Designing a minibinder against a flavin reductase

The target is a flavin reductase from Propionibacteriaceae, and the sequence used here may be one domain of the protein. Its binding site consists mainly of an extended loop, flanked by helical residues and a strand near the N-terminus.

Target sequence: MTIHDEHPFATPEPDRDPLRRLRGRLAAPVTVWTTGSGAGREGWTVSSMLIADGAAPGASGRPAEVLGLLDEESELVDALRRTGTVSVNLLPAGQEPLAEAFARTMPAPGGPFRMGEWRDTEWGPRLAGVPWLGARVIGEPTYAGWALLVRAAIEQLDVAGAEPAIHLRGQYLDPSVLSKP

Starting design, a 67-residue minibinder: LRWRLILERIDNGYSIEYPVEYTIYDGDDPDEDLDNLPVLEQQSFRYSSLERFLMAVRLAINGLENL

In silico complex, binder last:
Amino acid sequence: MTIHDEHPFATPEPDRDPLRRLRGRLAAPVTVWTTGSGAGREGWTVSSMLIADGAAPGASGRPAEVLGLLDEESELVDALRRTGTVSVNLLPAGQEPLAEAFARTMPAPGGPFRMGEWRDTEWGPRLAGVPWLGARVIGEPTYAGWALLVRAAIEQLDVAGAEPAIHLRGQYLDPSVLSKP
Amino acid sequence: LRWRLILERIDNGYSIEYPVEYTIYDGDDPDEDLDNLPVLEQQSFRYSSLERFLMAVRLAINGLENL
């Protein structure tokens, strides 16, 4: 039997740890990192990530990178060690059930890949209709606090798709409502 | 597929658990059904918020109906 705690984006109780309170005030992306294919697919929601600028895919020089903090006990880290590649999917507002299914804070009978339309890629499953990147893992994960830091060189990307959501203080915010008339 | 949810009011919150349900056969060919039996891990979730608990119930039922 697997017991799941509350949503990793949820605002903690009023007498909670100050560090968690501070982290909740950092605006965060809502992403699902995926790897593998078919029955070997793995995926987890990741909110602590960065993109480092660098050489375009296929160009010489240091490549652009995506960096993420992954739960040491997540099956995603183990899968990434085997596959060496990762897809990063940026979720829009309104996809909270999908984000929470991959965070394992909401039920997803039959697995979270049954939610949404996924297509296998050489980097891992890609969600239809959202901005995405595919990347190749660099080296071994290293500790950052209690997490594992994963670096990956970006090999392909597509910025088209629904506007990505922002997570702040336990809420999913839709920045597309910031009008540009 | 028949399924069962266990919903409990617990201290400071709510829990939902969905145990594996088996298809019950009348004995025509019990070996035939081994390849068709759904395999669901028993899972349990807890919430302090009624709203989040009700969302979890909705997602569990919807997911089970789509197996």

The target loop runs from Arg104 to Gly111, with Pro97, Glu100 and Arg114 in helices and His4 in the strand. All structures and binding outcomes here are computed, not measured. Every swap is in the binder, and each mutant is built on and compared with the current lead, the best design up to that point.

The first mutant combines Glu32Asp, in a loop with no lasting target contact, and Leu40Thr, on the third strand, where leucine grazes target Gly110. It is predicted to bind better and becomes the current lead. Neither new residue holds a contact, though binder Leu67 now reaches target Pro109. Any effect is probably indirect, and this mutant alone cannot separate the swaps.

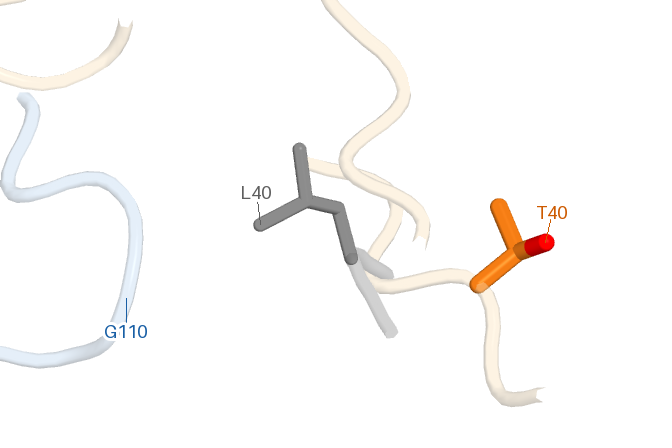
Leu40Thr near target Gly110, with the old side chain in gray, the new one in orange and target residues in blue. Each close-up shows one of several predicted models, with close polar atoms joined by dashes; the text goes by what most predictions agree on, which may be fewer bonds.

Ala56Pro replaces a small helix residue that rests against target Pro107. The calculation strongly disfavors it, and no reliable binding pose emerges. Proline lacks a backbone amide hydrogen and likely distorts the helix where it meets the target loop.

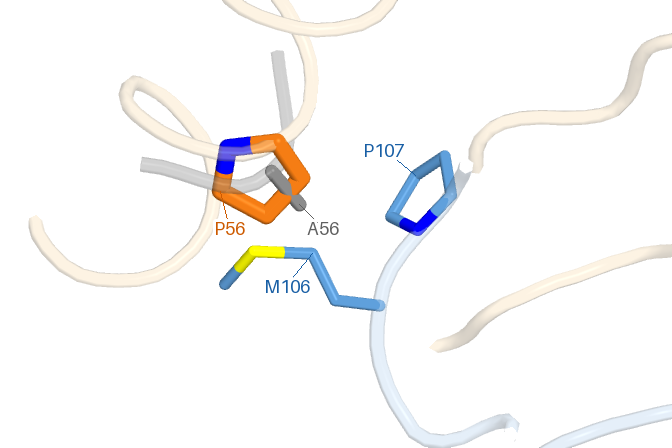
Ala56Pro with target Met106 and Pro107.

Ser44Gly removes a third-strand side chain at a position with no persistent contact in the current lead. Predicted binding is essentially unchanged, and the swap is not kept. Gly44 forms backbone hydrogen bonds with target Thr2 and His4, as serine does in the starting design, and binder Arg46 and Tyr47 gain contacts nearby. This strand pairing apparently needs no serine side chain, and brings no clear benefit.

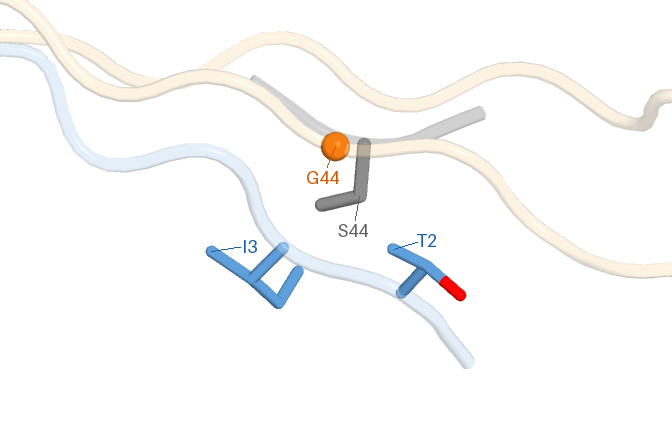
Ser44Gly with target Thr2 and Ile3.

Leu64Gln changes a helix residue that lies against target Pro109. The mutant is predicted to bind much worse. Glutamine still touches the proline, so contact alone is not enough. A polar amide is probably a poorer partner than leucine for this nonpolar ring.

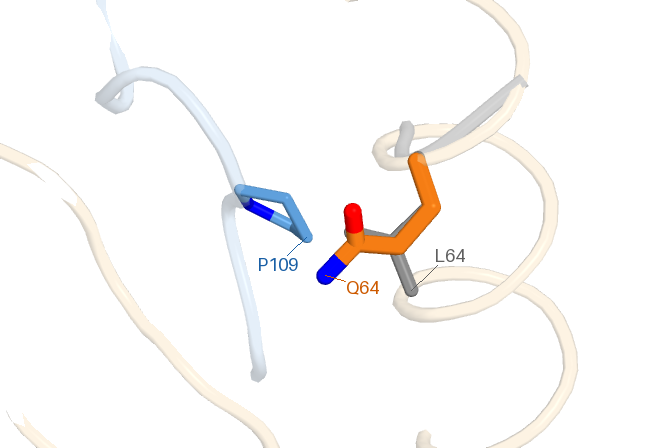
Leu64Gln with target Pro109.

Arg46Gln and Tyr47Leu come together on the third strand. Arg46 only brushes target His4, while Tyr47 hydrogen-bonds to the backbone of target Thr105 and leans on Met106. The pair is predicted to weaken binding. Gln46 holds no contact, and Leu47 scarcely reaches either of the tyrosine's partners. Losing the ring and hydroxyl is the likelier cause, though neither swap is isolated.

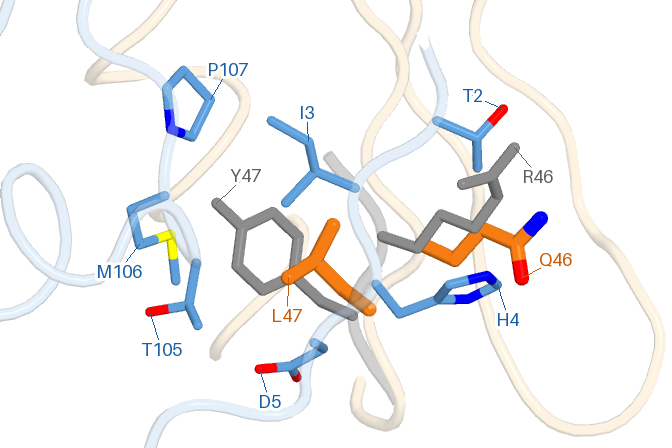
Tyr47Leu and Arg46Gln with target Thr2 to Asp5 and Thr105 to Pro107.

Leu67Glu alters the binder's last residue, which sits against target Pro109 and Arg114. This mutant is disfavored by the calculation. Glutamate merely skims target Gly110 and Arg114, forming no salt bridge. The position seems to gain more from nonpolar packing than from a charge opposite to the arginine's.

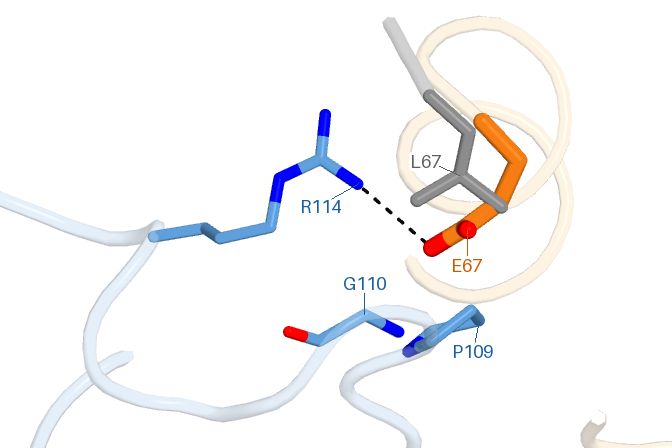
Leu67Glu with target Pro109, Gly110 and Arg114.

Asp11Asn, at a first-strand position without a stable contact, is paired with Phe45Trp, where the phenylalanine covers target Thr105, Met106 and Pro107. The result is predicted to bind worse. Tryptophan keeps those partners and adds target His4 and Arg104, while Asn11 stays unengaged. The larger ring may fit less well despite its reach, but the contacts do not explain the loss, and Asp11Asn could contribute.

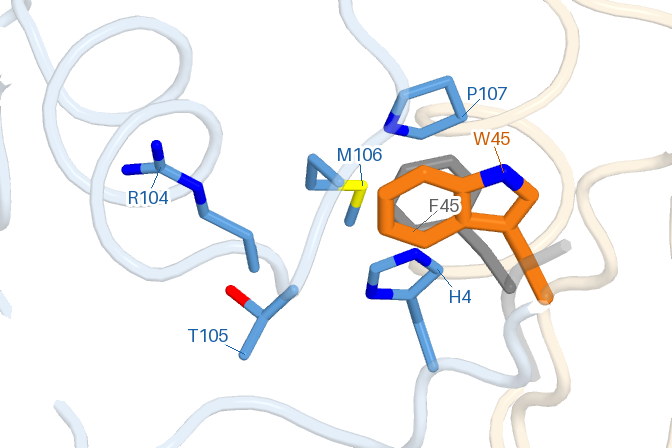
Phe45Trp with target His4 and Arg104 to Pro107.

Tyr18Arg and Leu64Ile change two residues around the target's loop prolines: Tyr18, on the second strand, touches Pro107 and Pro109, and Leu64 touches Pro109. Together they are predicted to weaken binding greatly, leaving no dependable pose. Arginine brings charge to a nonpolar patch, and the beta-branched isoleucine suits a helix less well than leucine. Either could be responsible.

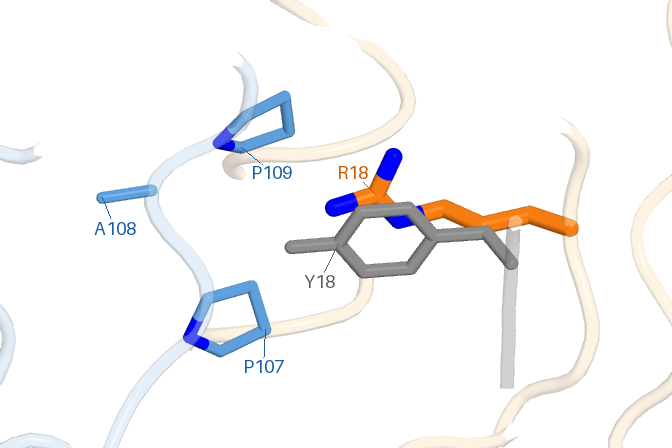
Tyr18Arg, laid onto the earlier design's pose, with target Pro107, Ala108 and Pro109.

Met55Phe and Gly63Trp both enlarge helix residues. Met55 nestles against target Pro97 and Met106, and Gly63 just grazes target Pro109. The calculation heavily disfavors the mutant and finds no convincing pose. One or both aromatic rings may crowd the helix away from the target.

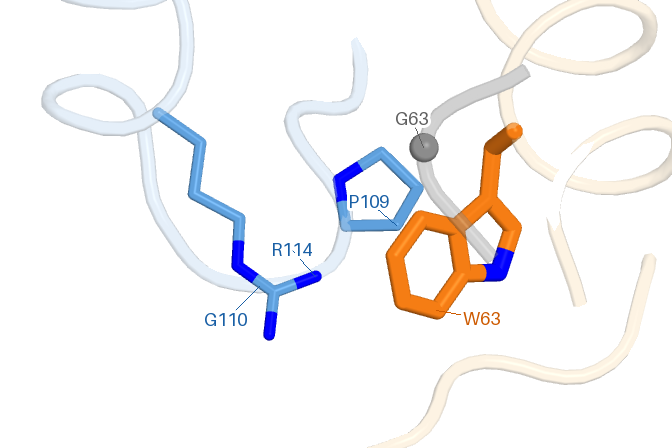
Gly63Trp with target Pro109, Gly110 and Arg114.

Glu41Lys, at a third-strand position with no lasting contact, accompanies Arg52Tyr. Arg52, in the helix, forms a salt bridge with target Glu100 and lies along Met106. The mutant is predicted to bind worse. Tyr52 retains the methionine contact but cannot make the salt bridge, and Lys41 finds no partner. The binder shifts, and its Leu67 leaves target Pro109 and Arg114. The missing charge pair is a plausible cause.

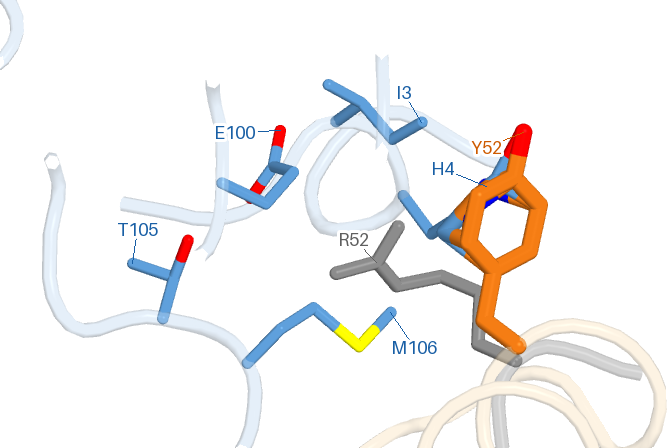
Arg52Tyr with target Ile3, His4, Glu100, Thr105 and Met106.

Glu41Met and Gly63Ala revisit the unengaged strand position and the glycine beside target Pro109. They are predicted to weaken binding sharply. Ala63 presses on the proline and Met41 holds no contact, while the pose moves and binder Leu67 loses that same proline. Even a methyl group may be too much at position 63, which would fit the tryptophan result, although both mutants carry a second swap.

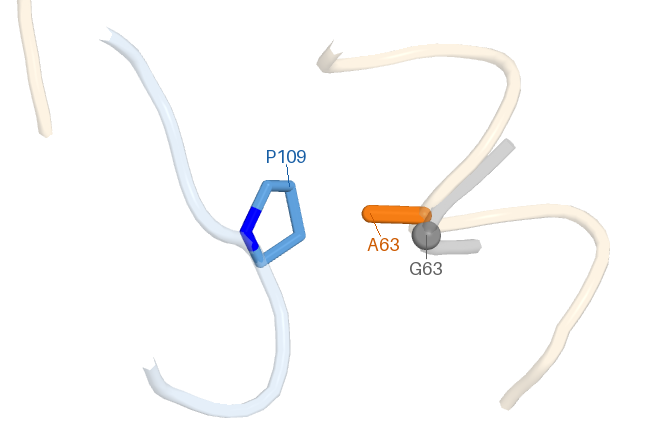
Gly63Ala with target Pro109.

Leu59Glu replaces a helix residue seated on target Pro97 and Met106. It is strongly disfavored, with no trustworthy pose. Burying a carboxylate against these nonpolar residues would strip away its water with little in return.

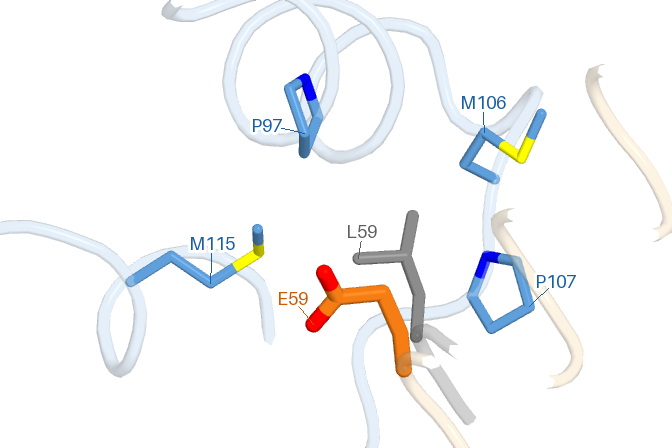
Leu59Glu, laid onto the earlier design's pose, with target Pro97, Met106, Pro107 and Met115.

Arg52Gln changes the salt-bridge partner of target Glu100, and Asn66Gly changes a helix residue whose backbone hydrogen-bonds to target Arg114. This mutant is predicted to bind far worse. Gly66 keeps the backbone bond, and Gln52 still touches target Met106, but the salt bridge is gone. The pose shifts, with binder Tyr18 now bonding to the backbone of target Ala108. Both replacements of Arg52 thus point to its charge, though glycine may also loosen the helix end.

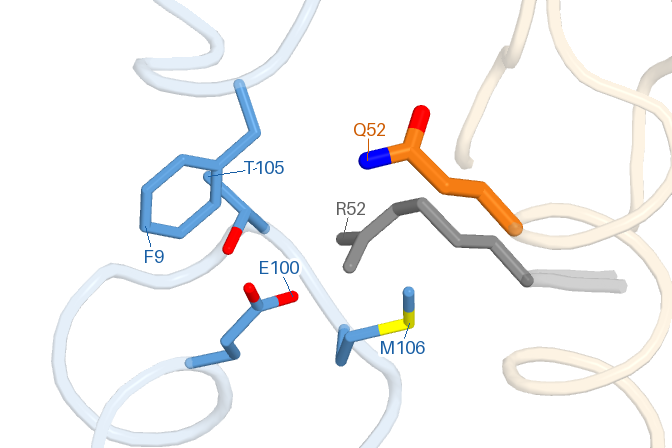
Arg52Gln with target Phe9, Glu100, Thr105 and Met106.

Tyr47Lys changes only the tyrosine that engages target Thr105 and Met106. It is predicted to weaken binding severely. Lysine holds no contact, and the binder slides: its Phe45 loses target Thr105 and Pro107, and its Leu67 loses Pro109. New hydrogen bonds from binder Gln43 to the target loop's backbone do not compensate. The tyrosine appears to anchor the whole pose.

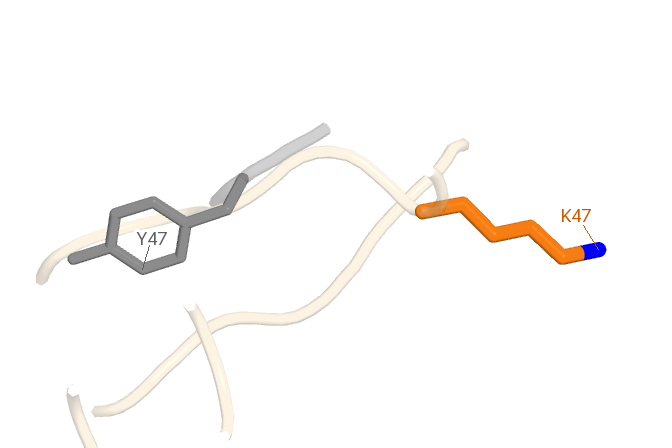
Tyr47Lys, with the old binder laid onto the new pose and no target residue close enough to draw.

Thr40Leu restores the original residue where threonine has no stable contact. The calculation favors it, and it becomes the current lead. Leu40 has no stable contact either, but neighboring Glu41 now touches target Pro109 and hydrogen-bonds to the backbone of Gly110, perhaps because the strand settles differently. Only Glu32Asp now separates this design from the start, so the earlier gain traces to that swap, for reasons the contacts do not reveal.

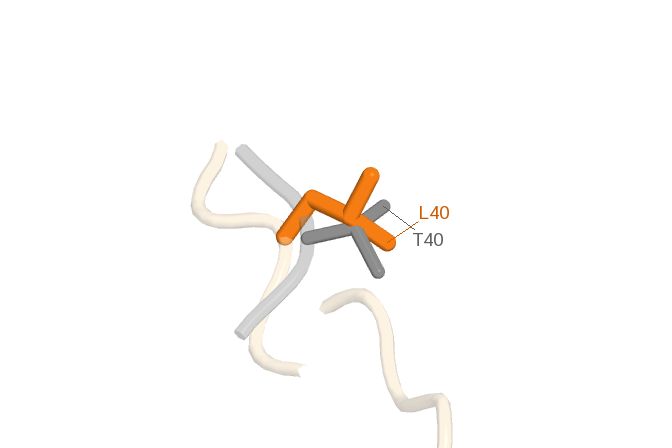
Thr40Leu, with no target residue close enough to draw.

Glu41Asp shortens the residue now engaging target Pro109 and Gly110, and Tyr47Phe removes the hydroxyl from the tyrosine bonded to the backbone of target Thr105. The mutant is predicted to bind much worse. Asp41 only brushes target Met1, and Phe47 keeps target Met106 without the hydrogen bond. Both losses probably matter, but their shares are unknown.

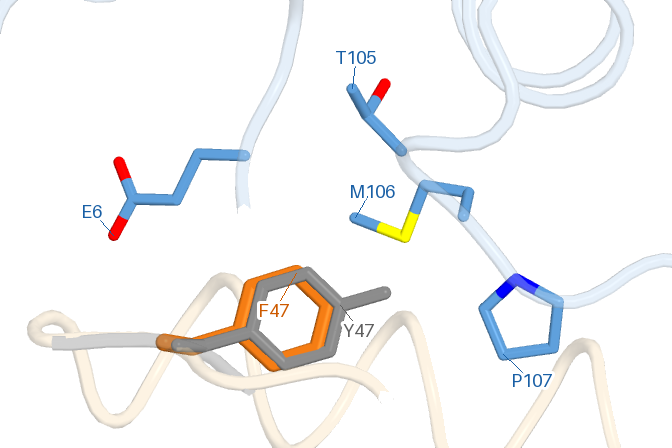
Tyr47Phe with target Glu6, Thr105, Met106 and Pro107.

Val20Ile adds a carbon to a second-strand residue with no persistent contact. It is disfavored by the calculation. Isoleucine grazes target Pro109 and Gly110, while binder Glu41 loses its hold on both. The extra bulk seems to displace a more useful interaction.

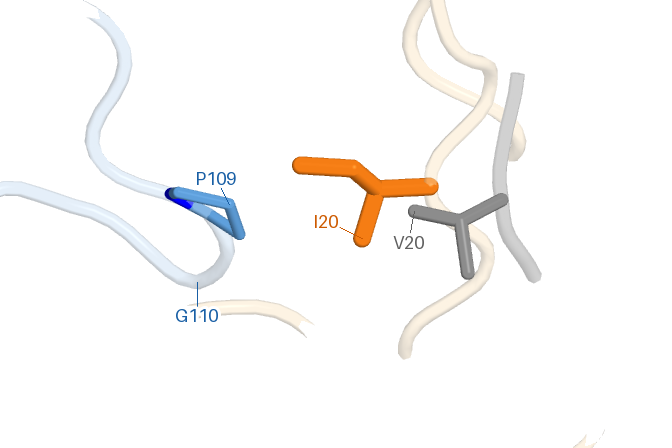
Val20Ile with target Pro109 and Gly110.

Tyr14Glu changes a loop residue that has no lasting contact with the target. It is predicted to strengthen binding and becomes the current lead. Glu14 makes no steady contact, but the packing rearranges. Binder Tyr22 and Ile24 take over from Tyr18 and Glu41 against target Pro109, Met55 gains target Pro97, and Leu67 leaves target Arg114. The effect is presumably indirect, and its mechanism is unclear.

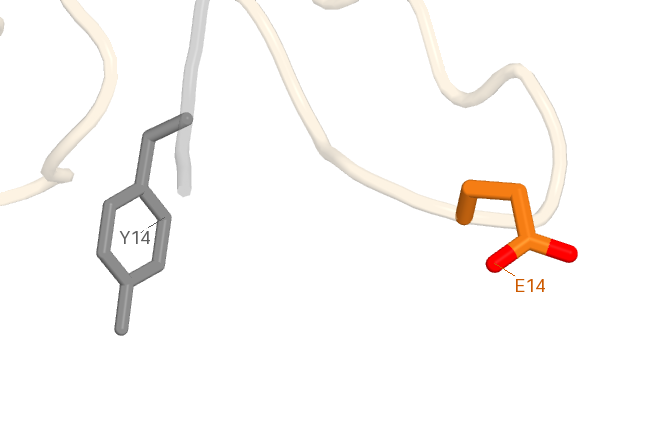
Tyr14Glu, with the old binder laid onto the new pose and no target residue close enough to draw.

This mutant is the best design overall. It differs from the start only by Tyr14Glu and Glu32Asp, yet is predicted to bind far better, with a confidently modelled interface.

Final design: LRWRLILERIDNGESIEYPVEYTIYDGDDPDDDLDNLPVLEQQSFRYSSLERFLMAVRLAINGLENL

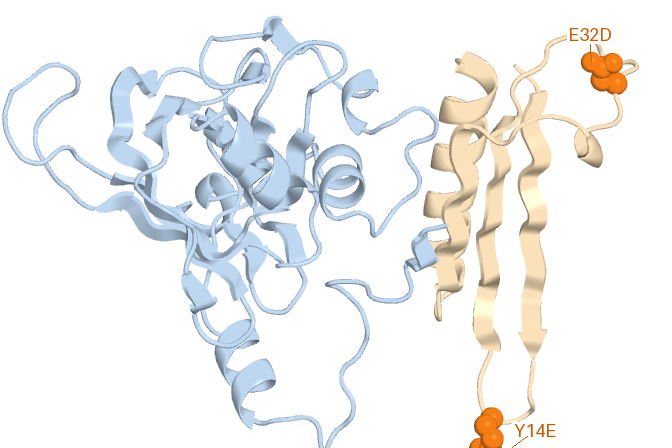
The final complex, with the target in pale blue, the binder in pale orange and the side chains that differ from the start as orange spheres.

The predictions favor a binder that covers the target's Pro97, Met106, Pro107 and Pro109 with closely fitting, largely nonpolar side chains. Binder Phe45, Met55 and Leu59 surround the methionine, small Ala56 and Ala60 meet target Pro107, and Tyr22, Ile24, Leu64 and Leu67 enclose target Pro109. Polar anchors complete the fit: binder Tyr47 bonds to the backbone of target Thr105, Arg52 pairs with target Glu100, and Glu41 bonds to the backbone of target Gly110.

The calculations argue against polar or charged residues at binder positions 59, 64 and 67, proline at 56, replacement of Tyr47 and extra bulk at 20. Paired swaps suggest, less firmly, keeping Phe45, Arg52 and Gly63. The predicted gains come from positions without steady target contacts, so the favored course is to preserve the contact residues and explore the loops and strand positions around them.